The target is PasI (RatB), the antitoxin component of the RatAB toxin-antitoxin module from Sporomusaceae.

Target sequence (residues written without a prefix): MKQITIEIQCRLPADKKTLSLQASPGATVAEVLAEAGLTGISEAIVVYNGQAVCPDDKLTADGVIIILPLLCGG

Starting antibody Fv (heavy chain H: and light chain L:, each numbered sequentially): VH: QVKLQQSGAEFVKAGASVKLSCKTSGYDFLYYNTHWVKQSPGQGLEWIGEIFPKYGNTNYNQKFKGKATLTVDKSSSTAYMHLNSLTSEDSAVYYCTSSDVIMTSWGQGTTVTVSS VL: DIELTQSPLSLPVSLGDQASISCTSSQSLRLNKVNTLLHWYLQKPGQSPKLLIYTASNRASGVPDRFSGSGSGTDFTLKISRVEAADLGIYFCSQNLKISWTFGGGTKLEIK

Structure prediction before any mutation:
């Protein structure tokens, strides 16, 4: 089964970090974040390749997950 | 300083094509979506589509599928929109804008005027 | 597609007045417990749109506190407590809960 590469950028002020991991196609956002040790972020905005996503949405391709505290416009 | 610098005004005949550019600086172009938005004279704003430069994936408003094609040049941090088969209904101001999840930075707009 | 309906289309005011602009969505814009993906933009004459309010109620950087956004679900309001000349222009609400971004039709704030 071909793995996908997921880059994760946590942009929360208290927990800024970047990491990369391999996941099976069809893994959920929640599963990937849990593998990365990023639990307890239920009130952050999570973006996958530019689109806001929910915990049970599935990842099907290489991409970037960005975790945002809710950005102001500047 | 975040900046999106758009190419100059276009004056073209119906049936022609045009390629608009949006050169960016001051942020990590690869990791922010670039959107294109149309503003017709006296009209509101219409989202055309978006591109995520790192992977080149796009999403289009169905109204603009077949009309607009979005591309990027990663090495120059520049986004492009190609509009084909122009008609007078394509005369508008076109904006590029960047988002993390929210459109926060906008280019100055490029006016396209299509003559019959 | 999620439709956004703004009212009024034109809002004539005197400087110093309070102004109120409505945006109604055809579907709920709630993403999660705390985040609703409804945003407000101001386009001043001859300029690009600029973000004023994001996620219903949060002011963008540099936006004065006389601007406030409220609402949840489908009904949203932008208020300006004391209108200044710099506030004149066209206000748009926008949503991005679905893949396709949509915008309201705009409200022109102008001097009567």
């Amino acid at each position: 089964m071909k793995q996908i590469t997921i880059e994760i950028q946590c942009r929360l002020p208290a927990d800024k970090k970047t990491l990369s991991l391999q996941a099976s196609p069809g893994a959920t956002v929640a599963e990937v974040l849990a593998e990365a040790g990023l639990t307890g972020i239920s009130e952050a905005i999570v973006v996958y390749n530019g689109q806001a996503v929910c915990p049970d949405d599935k990842l099907t391709a290489d991409g970037v997950i960005i975790i945002l505290p809710l950005l102001c416009g500047g | 300083q975040v900046k999106l610098q758009q190419s100059g005004a276009e004056f073209v005949k119906a049936g022609a094509s045009v390629k608009l550019s949006c050169k960016t600086s001051g942020y990590d172009f690869l990791y922010y979506n670039t959107h294109w938005v149309k503003q017709s004279p006296g009209q509101g704003l219409e989202w055309i589509g978006e591109i995520f430069p790192k992977y080149g994936n796009t999403n289009y408003n169905q109204k603009f599928k077949g009309k607009a094609t979005l591309t990027v040049d990663k090495s120059s941090s520049t986004a492009y929109m190609h509009l084909n088969s122009l008609t007078s209904e394509d005369s508008a101001v076109y904006y590029c804008t960047s988002s993390d999840v929210i459109m926060t930075s906008w280019g100055q707009g490029t006016t396209v005027t299509v003559s019959s | 597609d999620i439709e956004l309906t703004q009212s009024p289309l034109s809002l004539p005011v005197s400087l110093g007045d309070q102004a109120s602009i409505s945006c109604t969505s055809s579907q709920s814009l709630r993403l999660n417990k705390v985040n609703t993906l409804l945003h407000w933009y101001l386009q001043k004459p001859g300029q690009s749109p600029k973000l004023l309010i994001y996620t219903a109620s949060n002011r963008a950087s540099g936006v004065p506190d006389r601007f406030s956004g409220s609402g949840s679900g489908t009904d949203f309001t932008l208020k300006i407590s004391r209108v200044e000349a710099a506030d004149l222009g066209i206000y748009f609400c926008s949503q991005n809960l679905k893949i396709s971004w949509t915008f309201g039709g705009g409200t022109k704030l102008e001097i009567k």

None of these binders has been made or assayed, so all structures and outcomes are predictions.

## Mutant 1

With the starting design as the parent, H:Y31G, H:Y55W, H:D100E and L:R59I together give a predicted loss. In the parent, H:Y31 hydrogen-bonds to E7 and rests against Q9 and V64, H:Y55 covers G63 and V64, and H:D100 touches L68, while L:R59 has no lasting contact. Glycine removes a well-connected ring, a plausible cost, but the mutant cannot be placed reliably on the target.

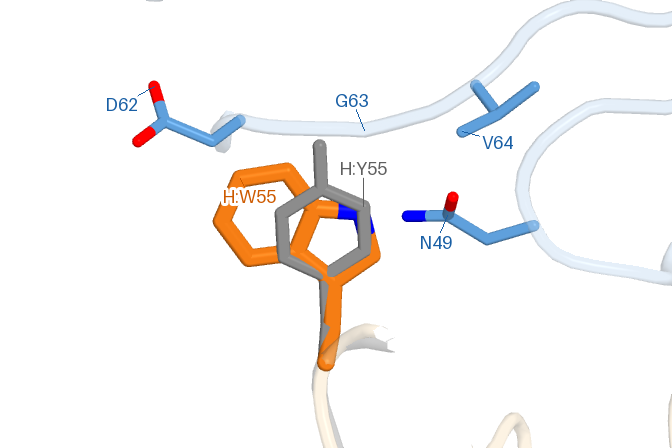
H:Y55W laid onto the parent's pose near N49, D62, G63 and V64, with the old side chain gray, the new one orange and target residues blue. Each close-up shows one of several predicted models, with close polar atoms joined by dashes; the text counts only contacts that most of the models share.

## Mutant 2

The combination of H:Y32K, H:F52Y, H:D100N and L:V34T is disfavored by the calculation. It replaces residues that hydrogen-bond to R11 (H:Y32) and contact V64 (H:F52), L68 (H:D100) and E43 (L:V34). Lysine might repel R11, although the new pose is too uncertain to single out any edit.

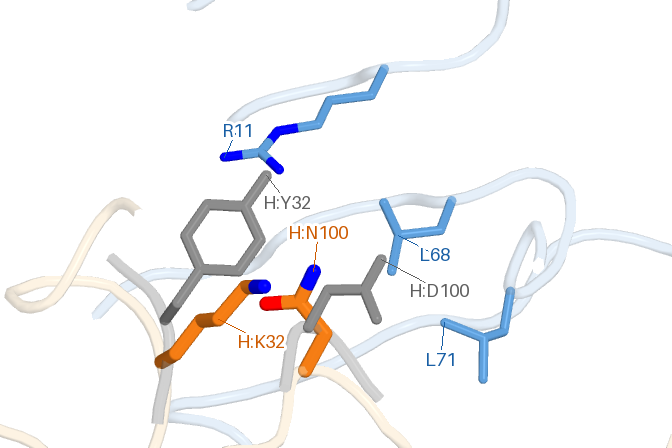
H:D100N and H:Y32K with R11, L68 and L71.

## Mutant 3

L:R59T leaves predicted binding about unchanged, and the parent stays. Neither side chain holds a contact with the target, which probably explains the indifference. A new contact between H:N33 and G50 brings no clear benefit.

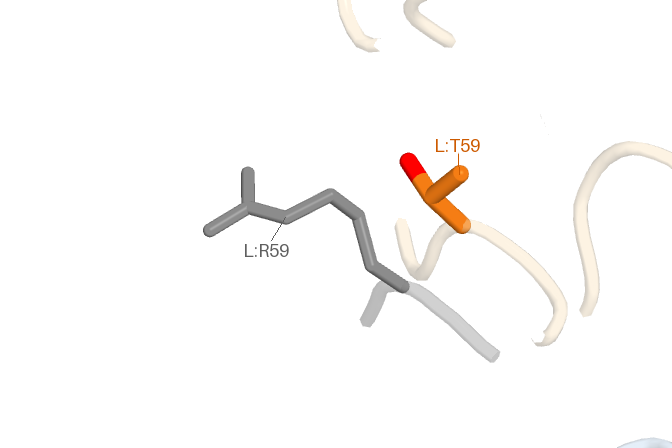
L:R59T, with no target residue close enough to draw.

## Mutant 4

A predicted loss follows H:Y31F, H:I102E, L:L31I and L:L37F. Phenylalanine lacks the hydroxyl with which H:Y31 can bond to E7. In the parent, L:L31 lies against I45 and A52, L:L37 grazes the same pair, and H:I102 has no steady partner. Without a dependable pose for the mutant, the cause remains open.

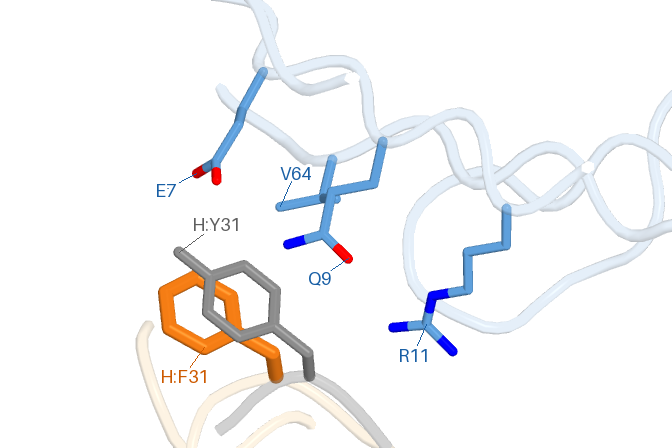
H:Y31F laid onto the parent's pose near E7, Q9, R11 and V64.

## Mutant 5

Pairing H:F52I with L:Y54M produces a predicted loss. Both edits remove aromatic rings, one from V64 and the other from L70, L71 and C72. Isoleucine and methionine remain hydrophobic but may not replace those flat surfaces; their own contacts are unresolved.

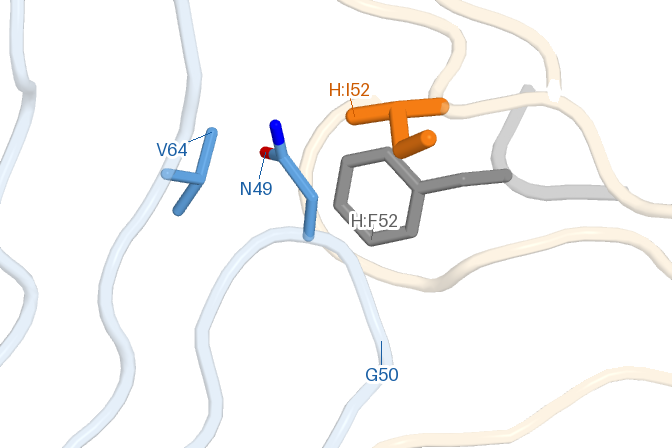
H:F52I with N49, G50 and V64.

## Mutant 6

H:Y31V with L:L31W is strongly disfavored by the calculation. Valine cannot keep tyrosine's hydrogen bond to E7, and tryptophan may be too bulky for leucine's place against I45 and A52. Both readings are tentative, since no trustworthy pose emerges.

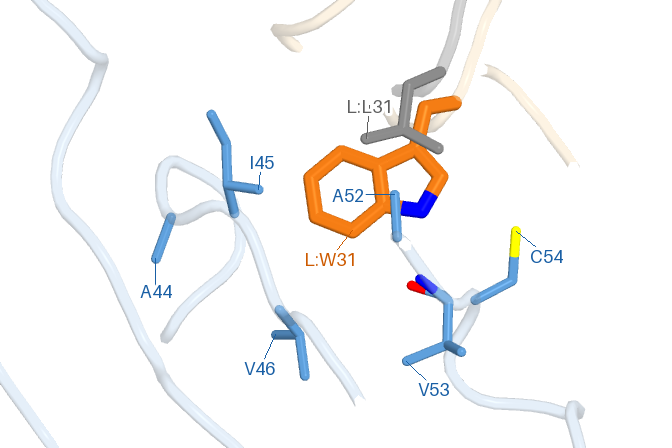
L:L31W with A44, I45, V46, A52, V53 and C54.

## Mutant 7

H:D100N alone brings a predicted gain, and this mutant becomes the parent. Aspartate presses against L68, whereas asparagine only brushes V47 and L68. Removing a charge beside hydrophobic side chains plausibly lowers the cost of shedding water.

Elsewhere, H:D28 gains a salt bridge to R11 as H:Y32 loses its hold there. H:Y31 reaches I66, H:N33 meets G50, and H:V101 leaves I45. The same edit appears in mutant 2, showing that a losing combination can conceal a useful change.

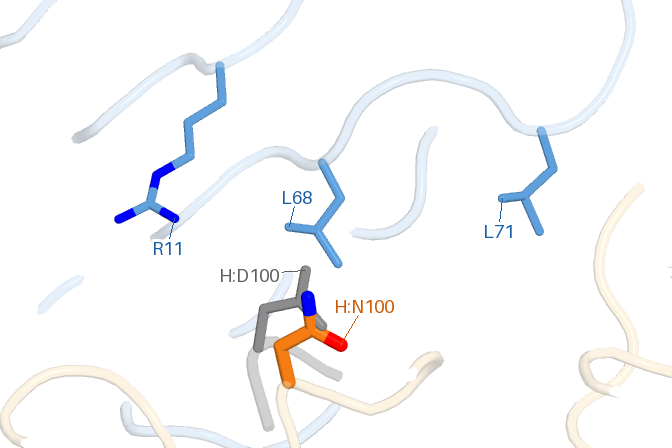
H:D100N with R11, L68 and L71.

## Mutant 8

H:F52D causes a large predicted loss. The parent's phenylalanine spans N49, G50 and V64, and with aspartate the binder no longer settles into a reliable pose. A short, charged side chain is probably a poor substitute for that broad nonpolar face.

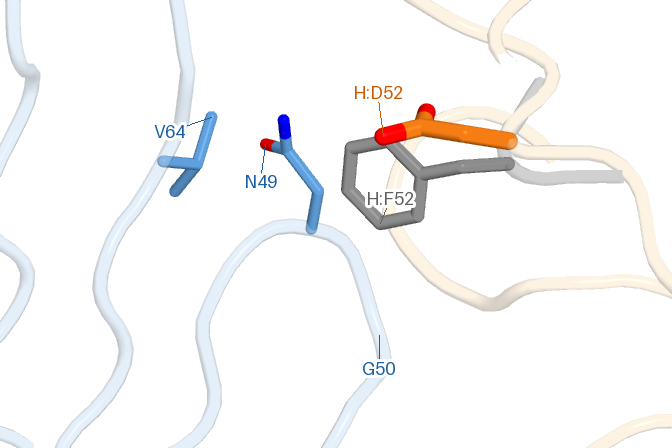
H:F52D laid onto the parent's pose near N49, G50 and V64.

## Mutant 9

The calculation favors L:L31I with L:T36S, and both edits are carried forward. Where leucine contacts I45 and A52, isoleucine lies along A52, V53 and C54, so branching nearer the backbone may suit this loop. Neither L:T36 nor L:S36 steadily touches the target, though an indirect contribution is possible. The predicted gain comes despite H:Y55 leaving V64 and L:Y54 leaving L71.

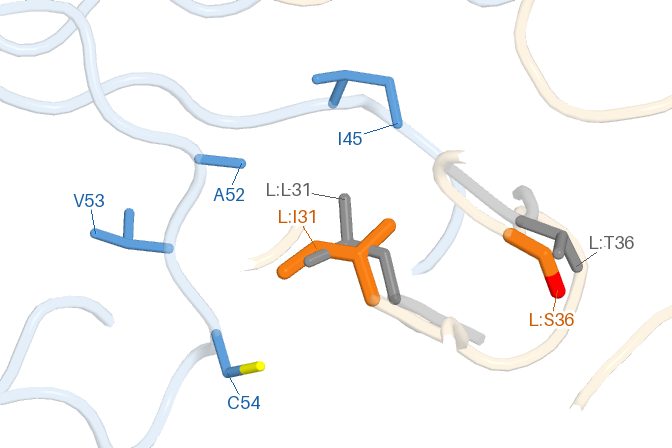
L:L31I and L:T36S with I45, A52, V53 and C54.

## Mutant 10

H:I102V, H:T104Y, L:I31L and L:I99K add up to a predicted loss. H:I102 sits against I45, L68 and C72, which the shorter valine fails to hold. The restored leucine trades C54 for I45, and H:V101 shifts from V47 and A52 to I45. Added contacts, including H:Y104 with G73 and L:K99 more firmly with Q51, apparently do not compensate.

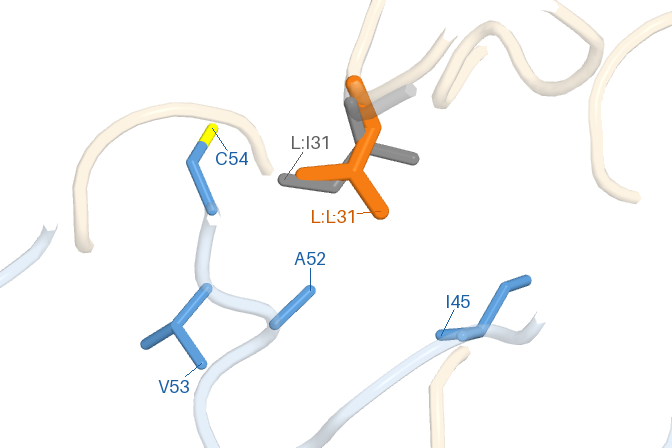
L:I31L with I45, A52, V53 and C54.

## Mutant 11

For L:I31V, L:Y54G, L:L97I and L:I99V, the predicted loss is large. L:V31 only skims the region that isoleucine covers, and glycine removes the ring near C72. L:I97, like the leucine before it, has no steady contact, while L:V99 settles against Q51. H:I102 also cedes I45 and L68 to H:V101, suggesting that smaller light-chain residues disturb packing across both chains.

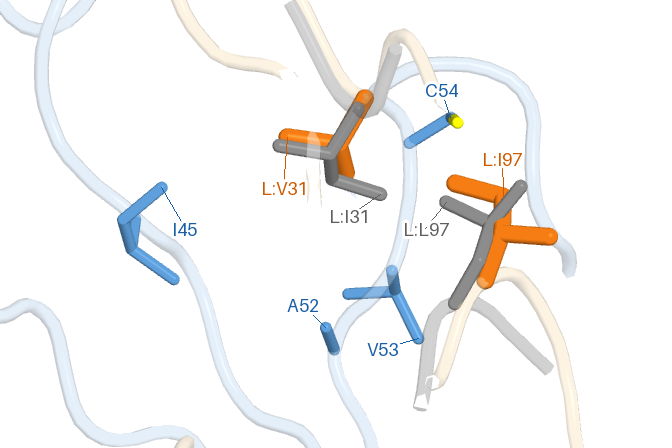
L:I31V and L:L97I with I45, A52, V53 and C54.

## Mutant 12

The calculation disfavors H:Y55R with L:N35S. Arginine keeps tyrosine's contact with G63 and adds a hydrogen bond to the D62 backbone. Serine, however, loses asparagine's bond to the E43 backbone and scarcely reaches I45. That lost anchor may outweigh the new one, though the edits are not tried separately.

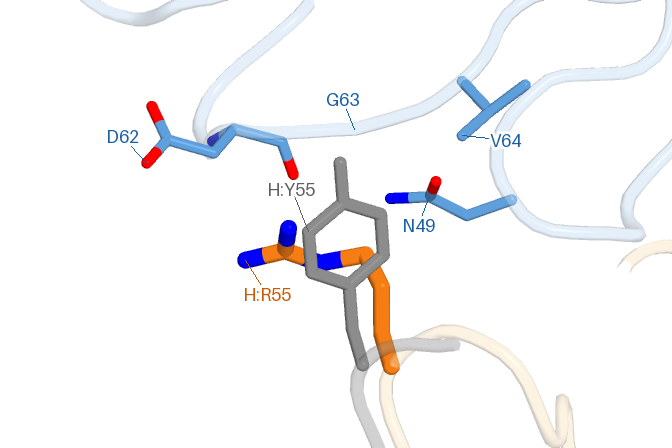
H:Y55R with N49, D62, G63 and V64.

## Mutant 13

H:D28S, H:Y32E, H:M103D and L:Y54F yield a predicted gain, and all four pass into the parent. The first two give up a salt bridge and a glancing contact with R11. Where H:M103 has no steady partner, aspartate meets C72 and hydrogen-bonds to the G73 backbone. L:F54 covers L70, L71 and C72, whereas tyrosine only grazes C72.

A closer fit to the target's largely nonpolar C-terminal tail seems to be worth more than the hold on R11, but the credit belongs to the set.

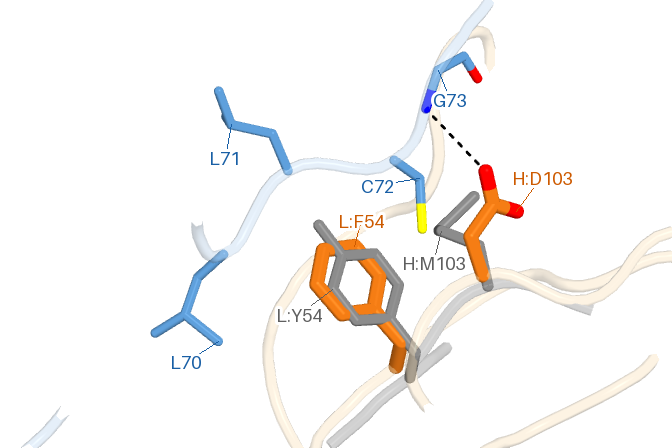
L:Y54F and H:M103D with L70, L71, C72 and G73.

## Mutant 14

H:F52R is disfavored by the calculation. Arginine bonds to the N49 backbone but drops phenylalanine's contact with G50. H:N33 also loses G50, including a backbone hydrogen bond, and H:Y31 leaves I66. The ring may therefore help seat its neighbors, a role that a new salt bridge from H:K54 to E7 does not replace.

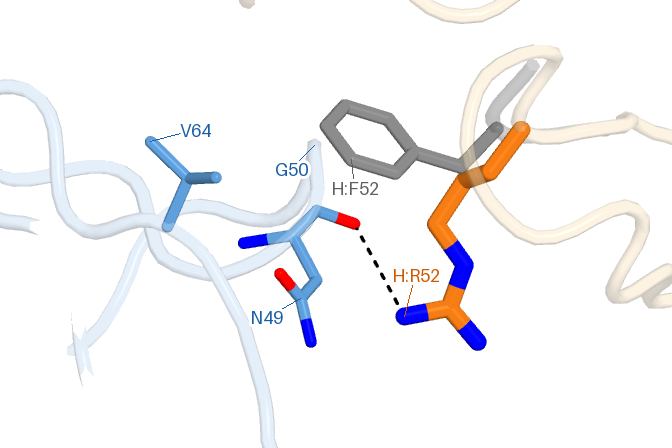
H:F52R with N49, G50 and V64.

## Mutant 15

L:V34K is essentially neutral in the calculation and is not kept. Lysine retains valine's contact with E43 and adds a salt bridge. Such pairs often yield little, and here the attraction may only repay the cost of desolvating and ordering the lysine.

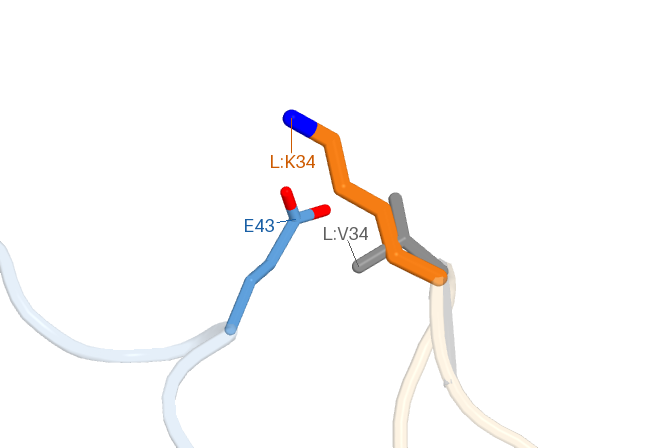
L:V34K with E43.

## Mutant 16

A large predicted loss accompanies H:E50D, H:F52S, L:V34M and L:F54W. The shorter aspartate loses glutamate's hydrogen bond to Q51, and serine merely brushes N49 where phenylalanine covers N49 and G50. Methionine leaves E43, while tryptophan keeps L71 but not L70 or C72. Weakening several patches at once probably accounts for the size of the effect.

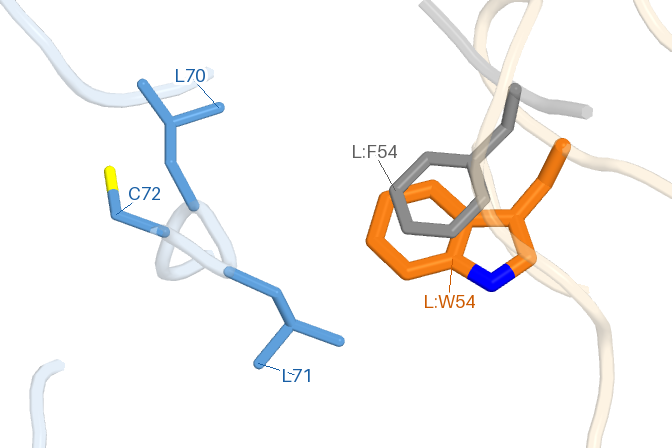
L:F54W with L70, L71 and C72.

## Mutant 17

H:F52Q and L:N35D result in a predicted loss. Glutamine contacts N49 and V64 but leaves G50. Aspartate keeps L70 while losing I45 and the bond to the E43 backbone, plausibly because it lacks asparagine's hydrogen-bond donor. The bonds from H:N33 to G50 and H:E50 to Q51 also disappear, and new links to E7, Q9 and R11 do not make up the difference.

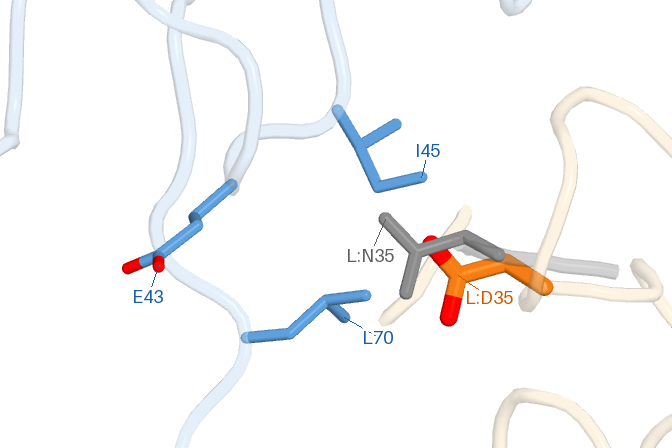
L:N35D with E43, I45 and L70.

## Mutant 18

On its own, H:Y31S is disfavored by the calculation. Tyrosine lies across V64 and I66, whereas serine only grazes R11 and I66. H:F52 slips off G50 and H:N33 loses its hydrogen bond there, although H:K54 gains a salt bridge to E7. The large ring appears both to cover the hydrophobic strand and to steady nearby contacts.

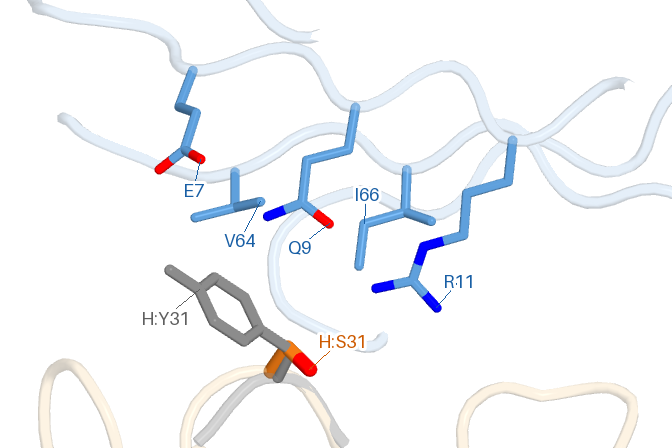
H:Y31S with E7, Q9, R11, V64 and I66.

## The resulting design

Mutant 13 is the best design overall, with a large predicted gain over the start and a confidently modelled interface. It carries H:D28S, H:Y32E, H:D100N, H:M103D, L:L31I, L:T36S and L:Y54F.

Final sequence: VH: QVKLQQSGAEFVKAGASVKLSCKTSGYSFLYENTHWVKQSPGQGLEWIGEIFPKYGNTNYNQKFKGKATLTVDKSSSTAYMHLNSLTSEDSAVYYCTSSNVIDTSWGQGTTVTVSS VL: DIELTQSPLSLPVSLGDQASISCTSSQSLRINKVNSLLHWYLQKPGQSPKLLIFTASNRASGVPDRFSGSGSGTDFTLKISRVEAADLGIYFCSQNLKISWTFGGGTKLEIK

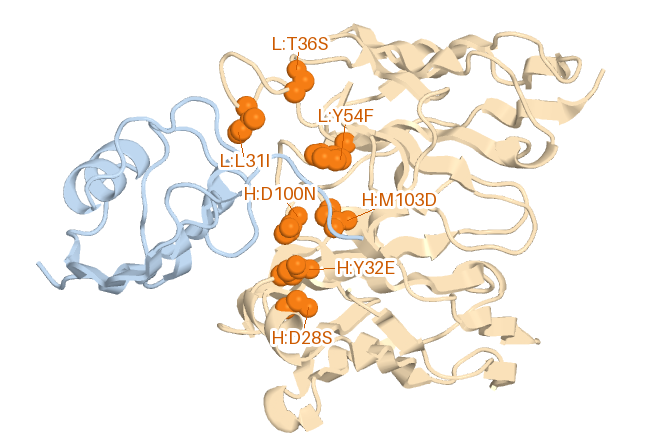
The final complex, with the target pale blue, the binder pale orange and side chains that differ from the start as orange spheres.

The predictions favor a binder that covers this target's nonpolar surfaces with well-fitted side chains. Single edits support aromatic rings at H:Y31, over V64 and I66, and at H:F52, over N49 and G50, along with neutral H:N100 beside L68. Combined edits point less directly to branched hydrophobic residues at L:I31, along A52 to C54, and at H:I102, against I45, L68 and L70. They also support L:F54 and H:D103 on the tail from L70 to G73. The unedited H:V101 covers V47 and A52.

Around this packing, the favored design bonds mostly to the target's backbone, through L:N32 and L:N35 at E43, H:N33 at G50 and H:D103 at G73, with H:E50 also bonding to Q51. The predictions argue against shrinking the contact rings, placing a charge at H:52, restoring aspartate at H:100 and, more tentatively, replacing the amide of L:N35. Added salt bridges at E7, R11 or E43 show no clear predicted benefit and are a poor trade for packing.